# Designing a minibinder against an Asp23/Gls24 family protein

The target is an Asp23/Gls24 family envelope stress response protein from a Candidatus Acetothermia bacterium. Its binding site combines two strands and their connecting loop with a neighbouring, largely hydrophobic helical surface.

Target sequence: MAEARVEVQLPFGRLVLRPEVLAAIVGKTVDQIEGVKLWHPKGFMGVLGGESGVELDFPEPGVISVNVKIAVMYGYPVHEVAQGVQQAVREALEGFAGVRAKEVNVYVQEVFLPELELEGGEDAAE

Starting binder, 66 residues: SERQLVLERTPDGDVRAYISEDGEPAREVYAEPNLAFLLDFAEDPGFEFYDPDGRRVPIEPVRSEQ

A model of the two together, with the target as the first chain:
Amino acid sequence: MAEARVEVQLPFGRLVLRPEVLAAIVGKTVDQIEGVKLWHPKGFMGVLGGESGVELDFPEPGVISVNVKIAVMYGYPVHEVAQGVQQAVREALEGFAGVRAKEVNVYVQEVFLPELELEGGEDAAE
Amino acid sequence: SERQLVLERTPDGDVRAYISEDGEPAREVYAEPNLAFLLDFAEDPGFEFYDPDGRRVPIEPVRSEQ
């Protein structure tokens, strides 16, 4: 794990993507999807550097396995959203030459409500 | 001398990557669609580039055509 990374061979050199960058790519991909956000554990575990809901494994050079935890907004079709996340994460990682995503597992950890309109509930009777 | 891996978004939406040495002409140009993700992470310390001689080279993102 400490030396886990992806190396991408280019004609003019070699790119090295360490786990923190790869996790950030996954998280950004998730956060770009409407109705979805990356799940974050609360408390002490949530403040660690690798705190995101992204777990990576590197079984061989150029091969990645991903476990990603997401939160889905109420009203979105959870199953379809999870499949969309899986596909988007796979495409983001496999877009690098020589990288294969062996597994991309998406776990829906929670469903959250949209931000409630702040209308002053006492001012506006239901 | 100072070398940089320059990541540049072209007007056509592609991303080009090339070596620049003290502002001198690029040695090689490489472009493909998946390089666009590199612009978003170019400043991350976990994102490294090594030239063919094995030397670590800084990454310089350029977003607009010059």
């Amino acid at each position: 794990m400490a030396e886990a990374r992806v190396e991408v061979q280019l004609p003019f050199g070699r790119l090295v993507l360490r786990p923190e960058v790869l996790a950030a790519i996954v998280g950004k991909t998730v956060d770009q999807i409407e109705g979805v956000k990356l799940w974050h554990p609360k408390g002490f575990m949530g403040v660690l550097g690798g705190e995101s809901g992204v777990e990576l494994d590197f079984p061989e050079p150029g091969v990645i396995s991903v476990n990603v935890k997401i939160a889905v907004m109420y009203g979105y079709p959870v199953h379809e959203v999870a499949q969309g996340v899986q596909q988007a994460v796979r495409e983001a990682l496999e877009g690098f030459a020589g990288v294969r995503a062996k597994e991309v597992n998406v776990y829906v950890q929670e469903v959250f409500l949209p931000e409630l309109e702040l209308e002053g509930g006492e001012d506006a009777a239901e | 001398s100072e070398r940089q891996l320059v990541l540049e978004r072209t007007p056509d939406g592609d991303v080009r990557a090339y070596i620049s040495e003290d502002g001198e002409p690029a040695r090689e140009v490489y472009a493909e669609p998946n390089l666009a993700f590199l612009l978003d992470f170019a400043e991350d310390p976990g994102f490294e580039f090594y030239d063919p001689d094995g030397r670590r080279v800084p990454i310089e993102p350029v977003r607009s055509e010059q």

The binder's third strand pairs with the target strand carrying R14 and V16. Its helix lies against target L15, V21, I25 and K28, and several of its side chains gather around target F12 in the connecting loop.

All structures and effects on binding here are computational predictions, not measurements. Each variant is built on, and compared with, the best design so far, called the reference. Mutations are always in the binder, and target residues are labelled as such.

## The strand pairing and the target loop

The first variant combines I19V, D40E and P52L. Binder I19 and P52 both rest against target F12, while D40 forms a salt bridge with target K28. The variant outperforms the starting design in silico and becomes the reference. V19 and E40 keep their partners, and L52 reaches target G13 as well as F12, although binder F47 loses touch with target V21. Leucine may cover the loop more fully, but no single mutation can take the credit.

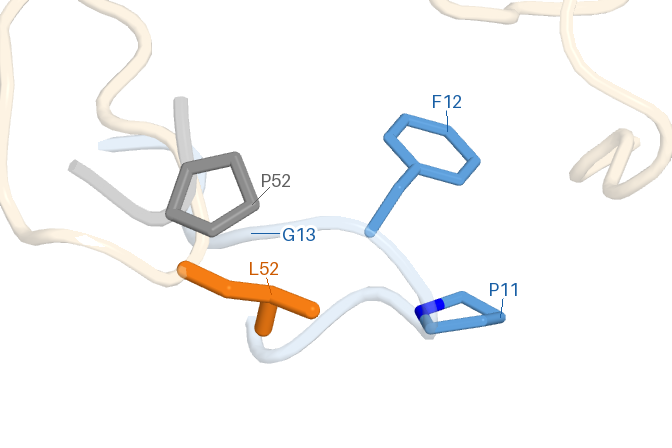
P52L beside target P11, F12 and G13, with the old side chain in gray, the new one in orange and target residues in blue. Throughout, dashed lines are the polar contacts of just the one model drawn; a bond that most other predictions lack is treated as absent in the text.

Y50F removes a hydroxyl from the third strand, where Y50 makes a backbone hydrogen bond with target R14 and lies across target R14 and V16. By the model, binding is about as likely as before, so the reference stands. F50 keeps the backbone bond and the V16 contact, which suggests that the hydroxyl and the lost packing against R14 matter little.

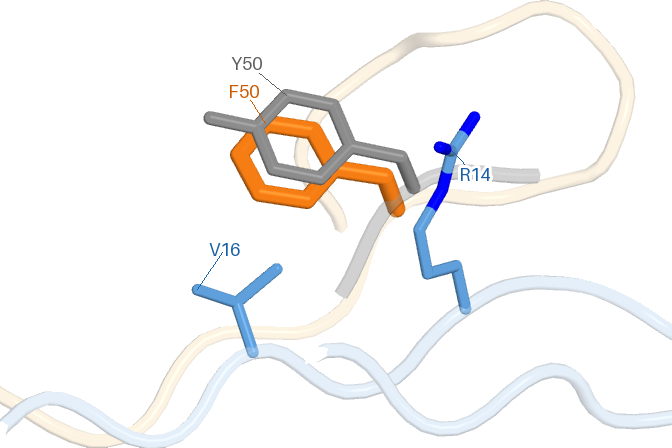
Y50F with target R14 and V16.

R27T changes a loop residue that has no consistent contact with the target. This variant is more likely to bind, by the model, and T27 is carried forward. The threonine joins the side chains around target F12, plausibly because a short, uncharged residue settles beside an aromatic ring more readily than a long, mobile arginine.

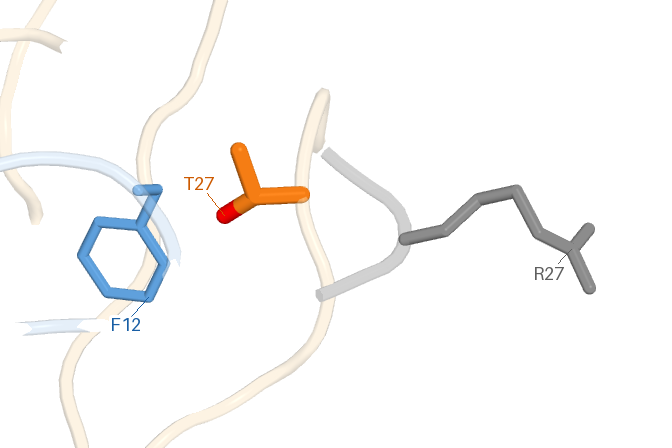
R27T near target F12, with the earlier binder superimposed on the new pose.

## The binder helix and its surroundings

N34G removes a side chain near the start of the helix, where N34 hydrogen-bonds to the backbone of target A92 and touches target G95 and F96. The result outperforms the reference in silico and replaces it. G34 makes a backbone-to-backbone hydrogen bond with target G95. Nearby, binder E32 now lies against target F96 and A97 and bonds to the latter's backbone. Glycine probably lets the two chains approach more closely.

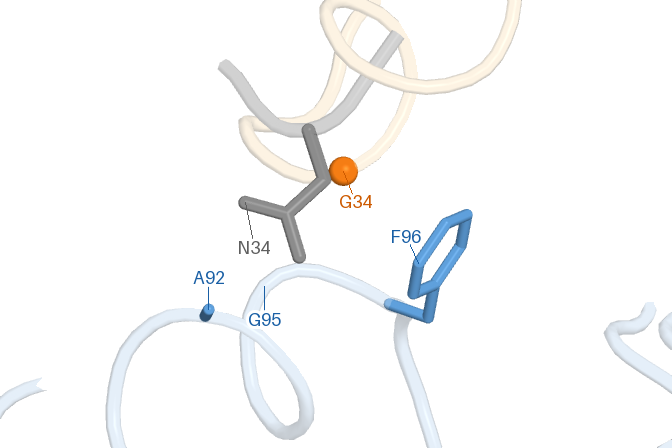
N34G with target A92, G95 and F96.

L35I, F37N and F49N come together. In the reference, L35 grazes target F96, F37 sits on target I25 and A92, and F49 nestles among target L10, F12, G13, R14 and L15. The model finds this variant far less likely to bind, and it is dropped. It cannot be placed reliably on the target, so its contacts are unknown. Trading two interface rings for small polar amides probably removes much hydrophobic packing, though the individual effects cannot be separated.

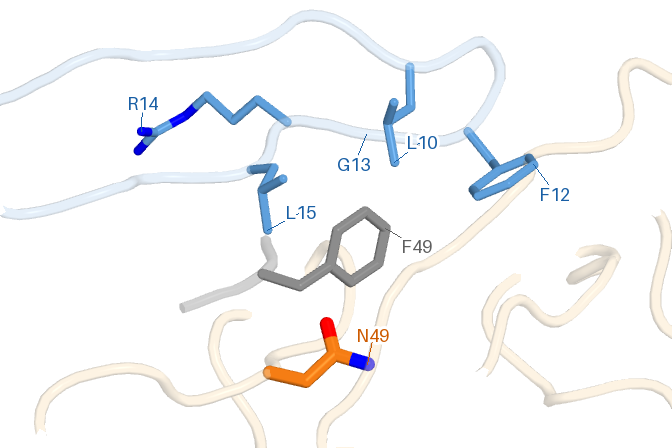
F49N among target L10, F12, G13, R14 and L15, with the variant superimposed on the earlier design's pose.

Another combination joins L35I with F37W and D51M. L35 and F37 start with the contacts just described, and D51 only brushes target F12 and G13. In silico it underperforms by a wide margin. I35 has no lasting contact, W37 keeps target I25 but loses A92, and M51 remains peripheral. Binder E32 and P33 also lose their packing on the target's G95 to A97 stretch. The bulky tryptophan may push this end of the helix away, but the other mutations could contribute.

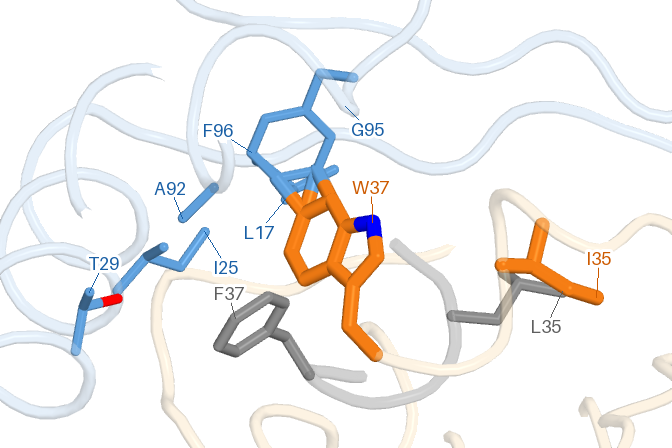
F37W and L35I, with target residues including I25, A92, G95 and F96.

L38I, E40I and G46S alter different kinds of contact: L38 leans on target L15, E40 pairs with the charge of target K28, and G46 shares a backbone hydrogen bond with target R18. Binding becomes much less likely, by the model, and none is kept. I38 still touches target L15, but I40 leaves the interface, and S46 meets target R18 and E20 without the backbone bond. Binder E32 also releases target F96 and A97. The lost polar links are a plausible cause.

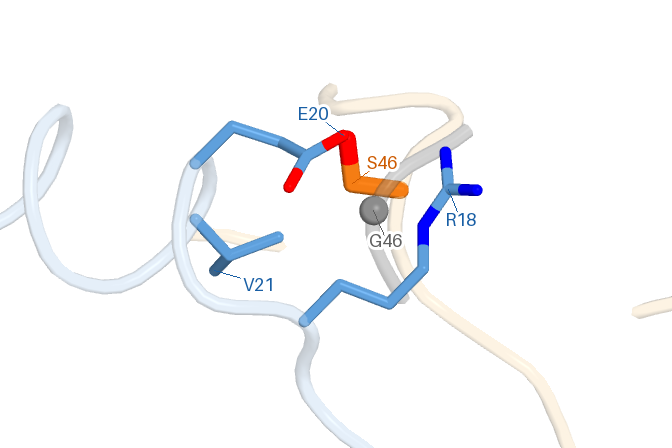
G46S with target R18, E20 and V21.

## The binder's sheet and flanking contacts

P45E sits in the loop between the helix and the third strand, where the proline makes only glancing contact with target R18. The variant underperforms severely in silico, and P45 stays. No dependable bound arrangement emerges, and so faint a contact does not explain why. Proline restricts the backbone, so it may hold the loop in a shape that suits the strand pairing.

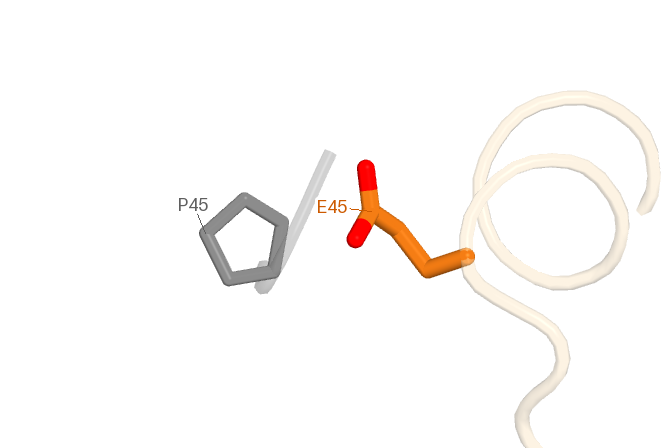
P45E, with the variant superimposed on the earlier design's pose.

In the first strand, L5E replaces a leucine that touches target F12. The model rates this variant far less likely to bind than the reference. E5 makes no stable contact, and binder V19 and T27 also come away from target F12, while binder L7 takes up contact with it. A charged carboxylate appears to disrupt the hydrophobic cluster around the ring.

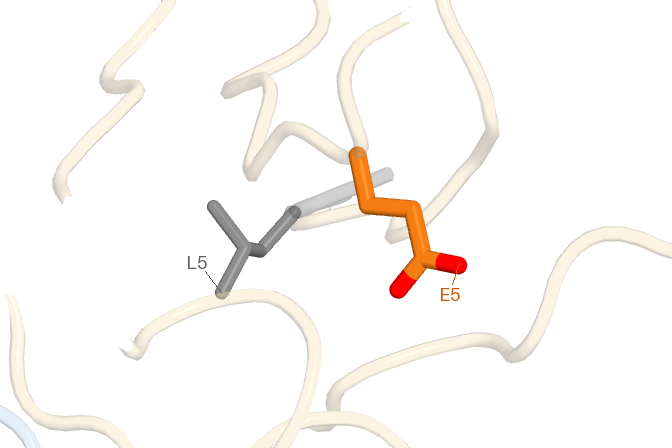
L5E, with the earlier binder superimposed on the new pose.

G46F puts a ring on the glycine whose backbone bonds to target R18. It underperforms in silico and is set aside. F46 lies against target R18 and E20, but the backbone bond is gone, and binder F41 loses target V21 and K28. As with serine, adding a side chain seems to disturb the geometry that the bond needs.

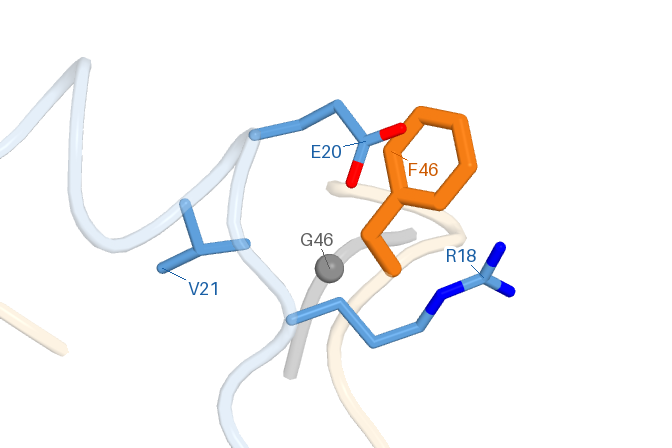
G46F with target R18, E20 and V21.

L52F enlarges a residue that, in the current reference, touches target F12 and G13 and has a backbone hydrogen bond to the former. The two designs perform about equally in silico, so L52 remains. F52 adds contact with target P11 but gives up the hydrogen bond, and these changes may cancel.

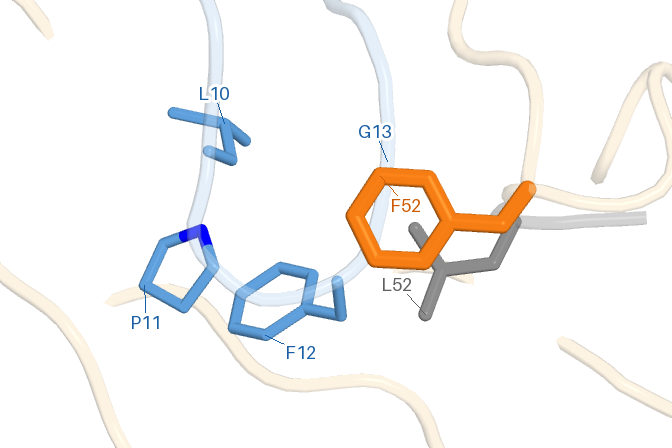
L52F beside target L10, P11, F12 and G13.

F49W enlarges the third-strand ring that lies against target L10 and the target's F12 to L15 segment. By the model, this variant is much less likely to bind, and F49 is retained. W49 touches the same residues, so the contacts offer no explanation. The space may simply fit a phenyl ring better than the larger indole.

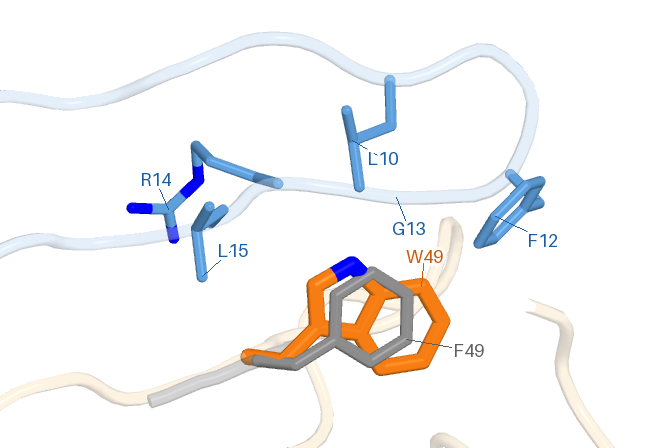
F49W among target L10, F12, G13, R14 and L15.

## The charged rim

E40Y replaces the helix glutamate that lies along target K28 and forms a salt bridge with it. The variant underperforms the reference heavily in silico. Y40 finds no steady partner, binder F41 loses target K28, and binder E32 and P33 lose packing on target A97 and G95, respectively. An acidic side chain here may help position the whole helix.

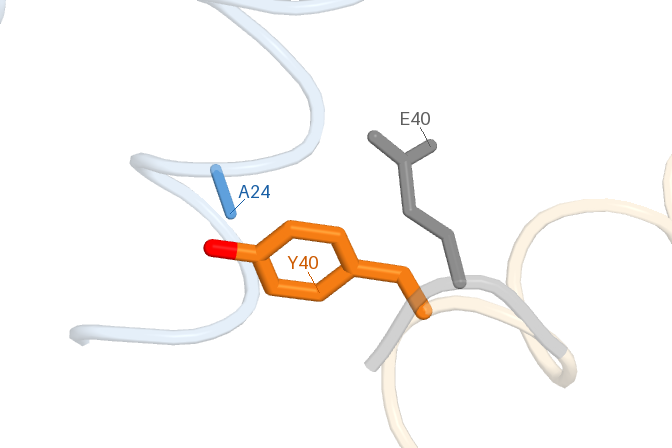
E40Y near target A24, with the earlier binder superimposed on the new pose.

G46E places an acid at the glycine that bonds to the backbone of target R18. Modelled binding is far less likely, and the reference is unchanged. E46 gains a salt bridge with target R18, but it loses the backbone bond and sits near the like charge of target E20. Binder E32 also detaches from target F96 and A97. Every replacement tried for G46 loses that backbone bond, which points to a need for glycine's small size or conformational freedom.

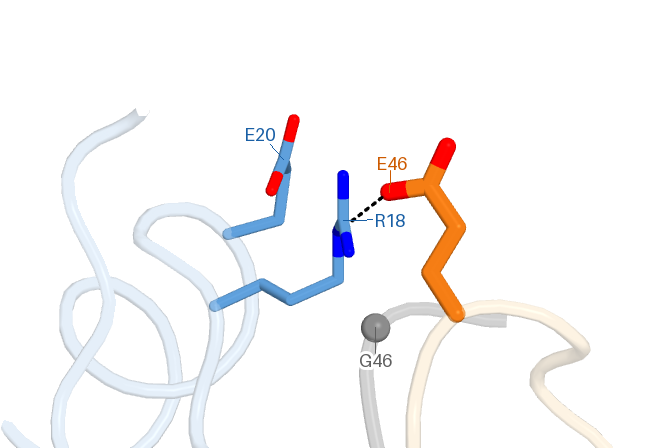
G46E with target R18 and E20, the earlier binder superimposed on the new pose.

## The helix face and its adjoining loops

L35F changes a helix residue that only skims target F96. This variant outperforms in silico and becomes the reference. F35 reaches target L10, and binder F47 regains a contact with target L15 that disappears on introducing G34. The longer, flat side chain probably covers hydrophobic surface that neither leucine nor isoleucine reaches.

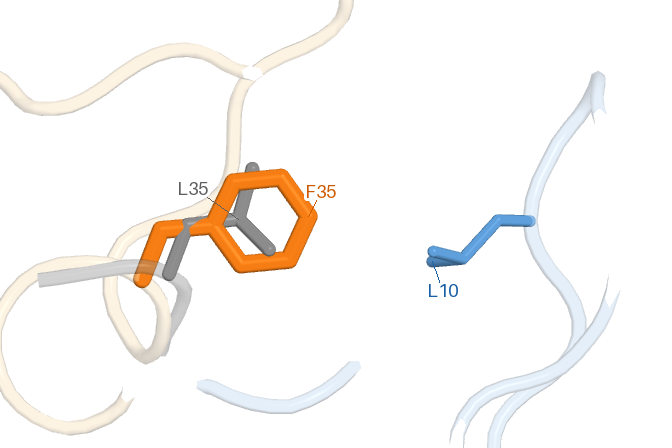
L35F with target L10.

E32S shortens the loop residue that rests on target F96 and A97 and hydrogen-bonds to the latter's backbone. The variant is less likely to bind, by the model, so E32 stays. S32 bonds to the backbone of target G95 instead and loses the packing. Glutamate's length seems useful for supplying both a hydrogen bond and surface contact.

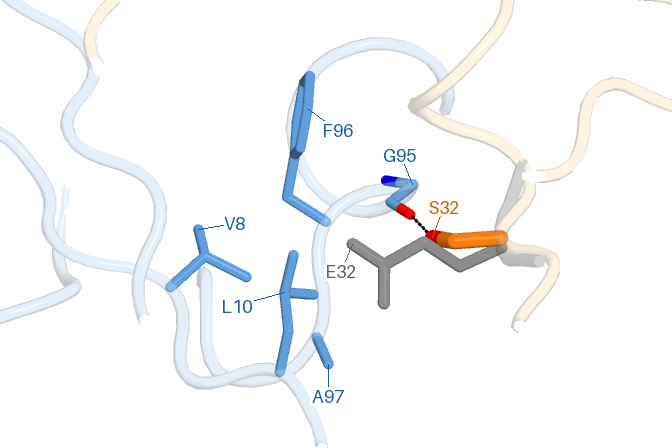
E32S with target V8, L10, G95, F96 and A97.

F37M, F41I and F47L exchange aromatic rings for other hydrophobic side chains. F37 contacts target I25 and A92, F41 covers target V21, A24, I25 and K28, and F47 touches target L15, L17, V21 and F96. In silico the variant is roughly level with the reference, which is kept. M37 meets target I25 and K28, while I41 and L47 retain the old partners except target A24 and F96. This surface appears to accept several hydrophobic shapes. The salt bridge from binder E40 to target K28 also disappears, so it may not be essential in every context.

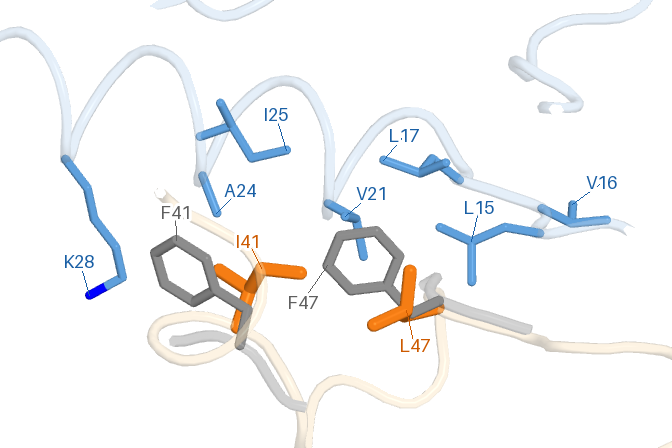
F47L and F41I, with target residues including L15, L17, V21, I25 and K28.

E32S and F37M are also tried with P45V. In the reference, E32 holds target F96 and A97, F37 sits on target I25 and A92, and P45 lightly touches target R18 and E20. The combination underperforms greatly in silico and is discarded. S32 again bonds to target G95, and M37 again meets target I25 and K28. V45 now touches target V21, which binder F41 and D44 both lose. The drop exceeds that of E32S alone, so losing the proline may add to the damage, though this variant does not isolate it.

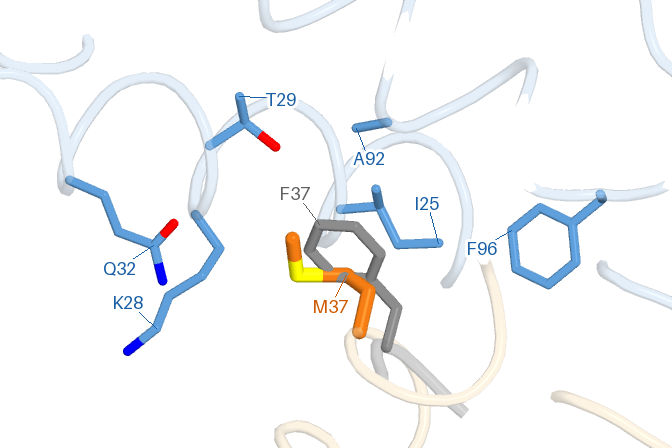
F37M, with target residues including I25, K28, A92 and F96.

## The whole interface

The best design overall is the reference established by L35F, which carries I19V, R27T, N34G, L35F, D40E and P52L. It far outperforms the starting design in silico, and its interface is predicted with confidence.

Final binder: SERQLVLERTPDGDVRAYVSEDGEPATEVYAEPGFAFLLEFAEDPGFEFYDLDGRRVPIEPVRSEQ

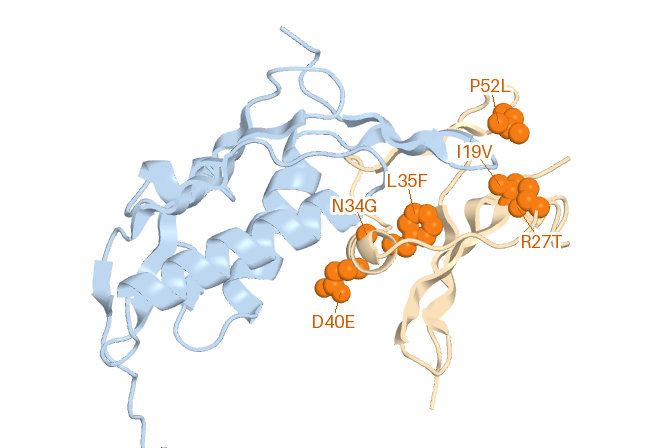
The final complex, with the target in pale blue, the binder in pale orange and side chains that differ from the start as orange spheres.

The predictions favor a binder that pairs with the target's strand and surrounds its F12 loop. Binder G46, E48, Y50 and L52 supply backbone hydrogen bonds to target R18, V16, R14 and F12, respectively. Along this stretch, the model prefers proline at 45, glycine at 46 and phenylalanine at 49, while positions 50 and 52 tolerate phenylalanine. Around target F12 it favors uncharged side chains with nonpolar surface, as at binder L5, V19, T27, Y30 and L52.

On the helical side, the predictions favor glutamate at binder position 32 and glycine at 34 against target G95 to A97, phenylalanine at 35 to reach target L10, and an acid at 40 facing target K28. Binder positions 37, 38, 41 and 47 form a hydrophobic face that need not be aromatic. The model argues against a negative charge at 5 or 45, serine at 32, tyrosine at 40, a side chain at 46 and tryptophan at 49. Asparagine and tryptophan at 37 also look unfavorable, although they appear only alongside other mutations.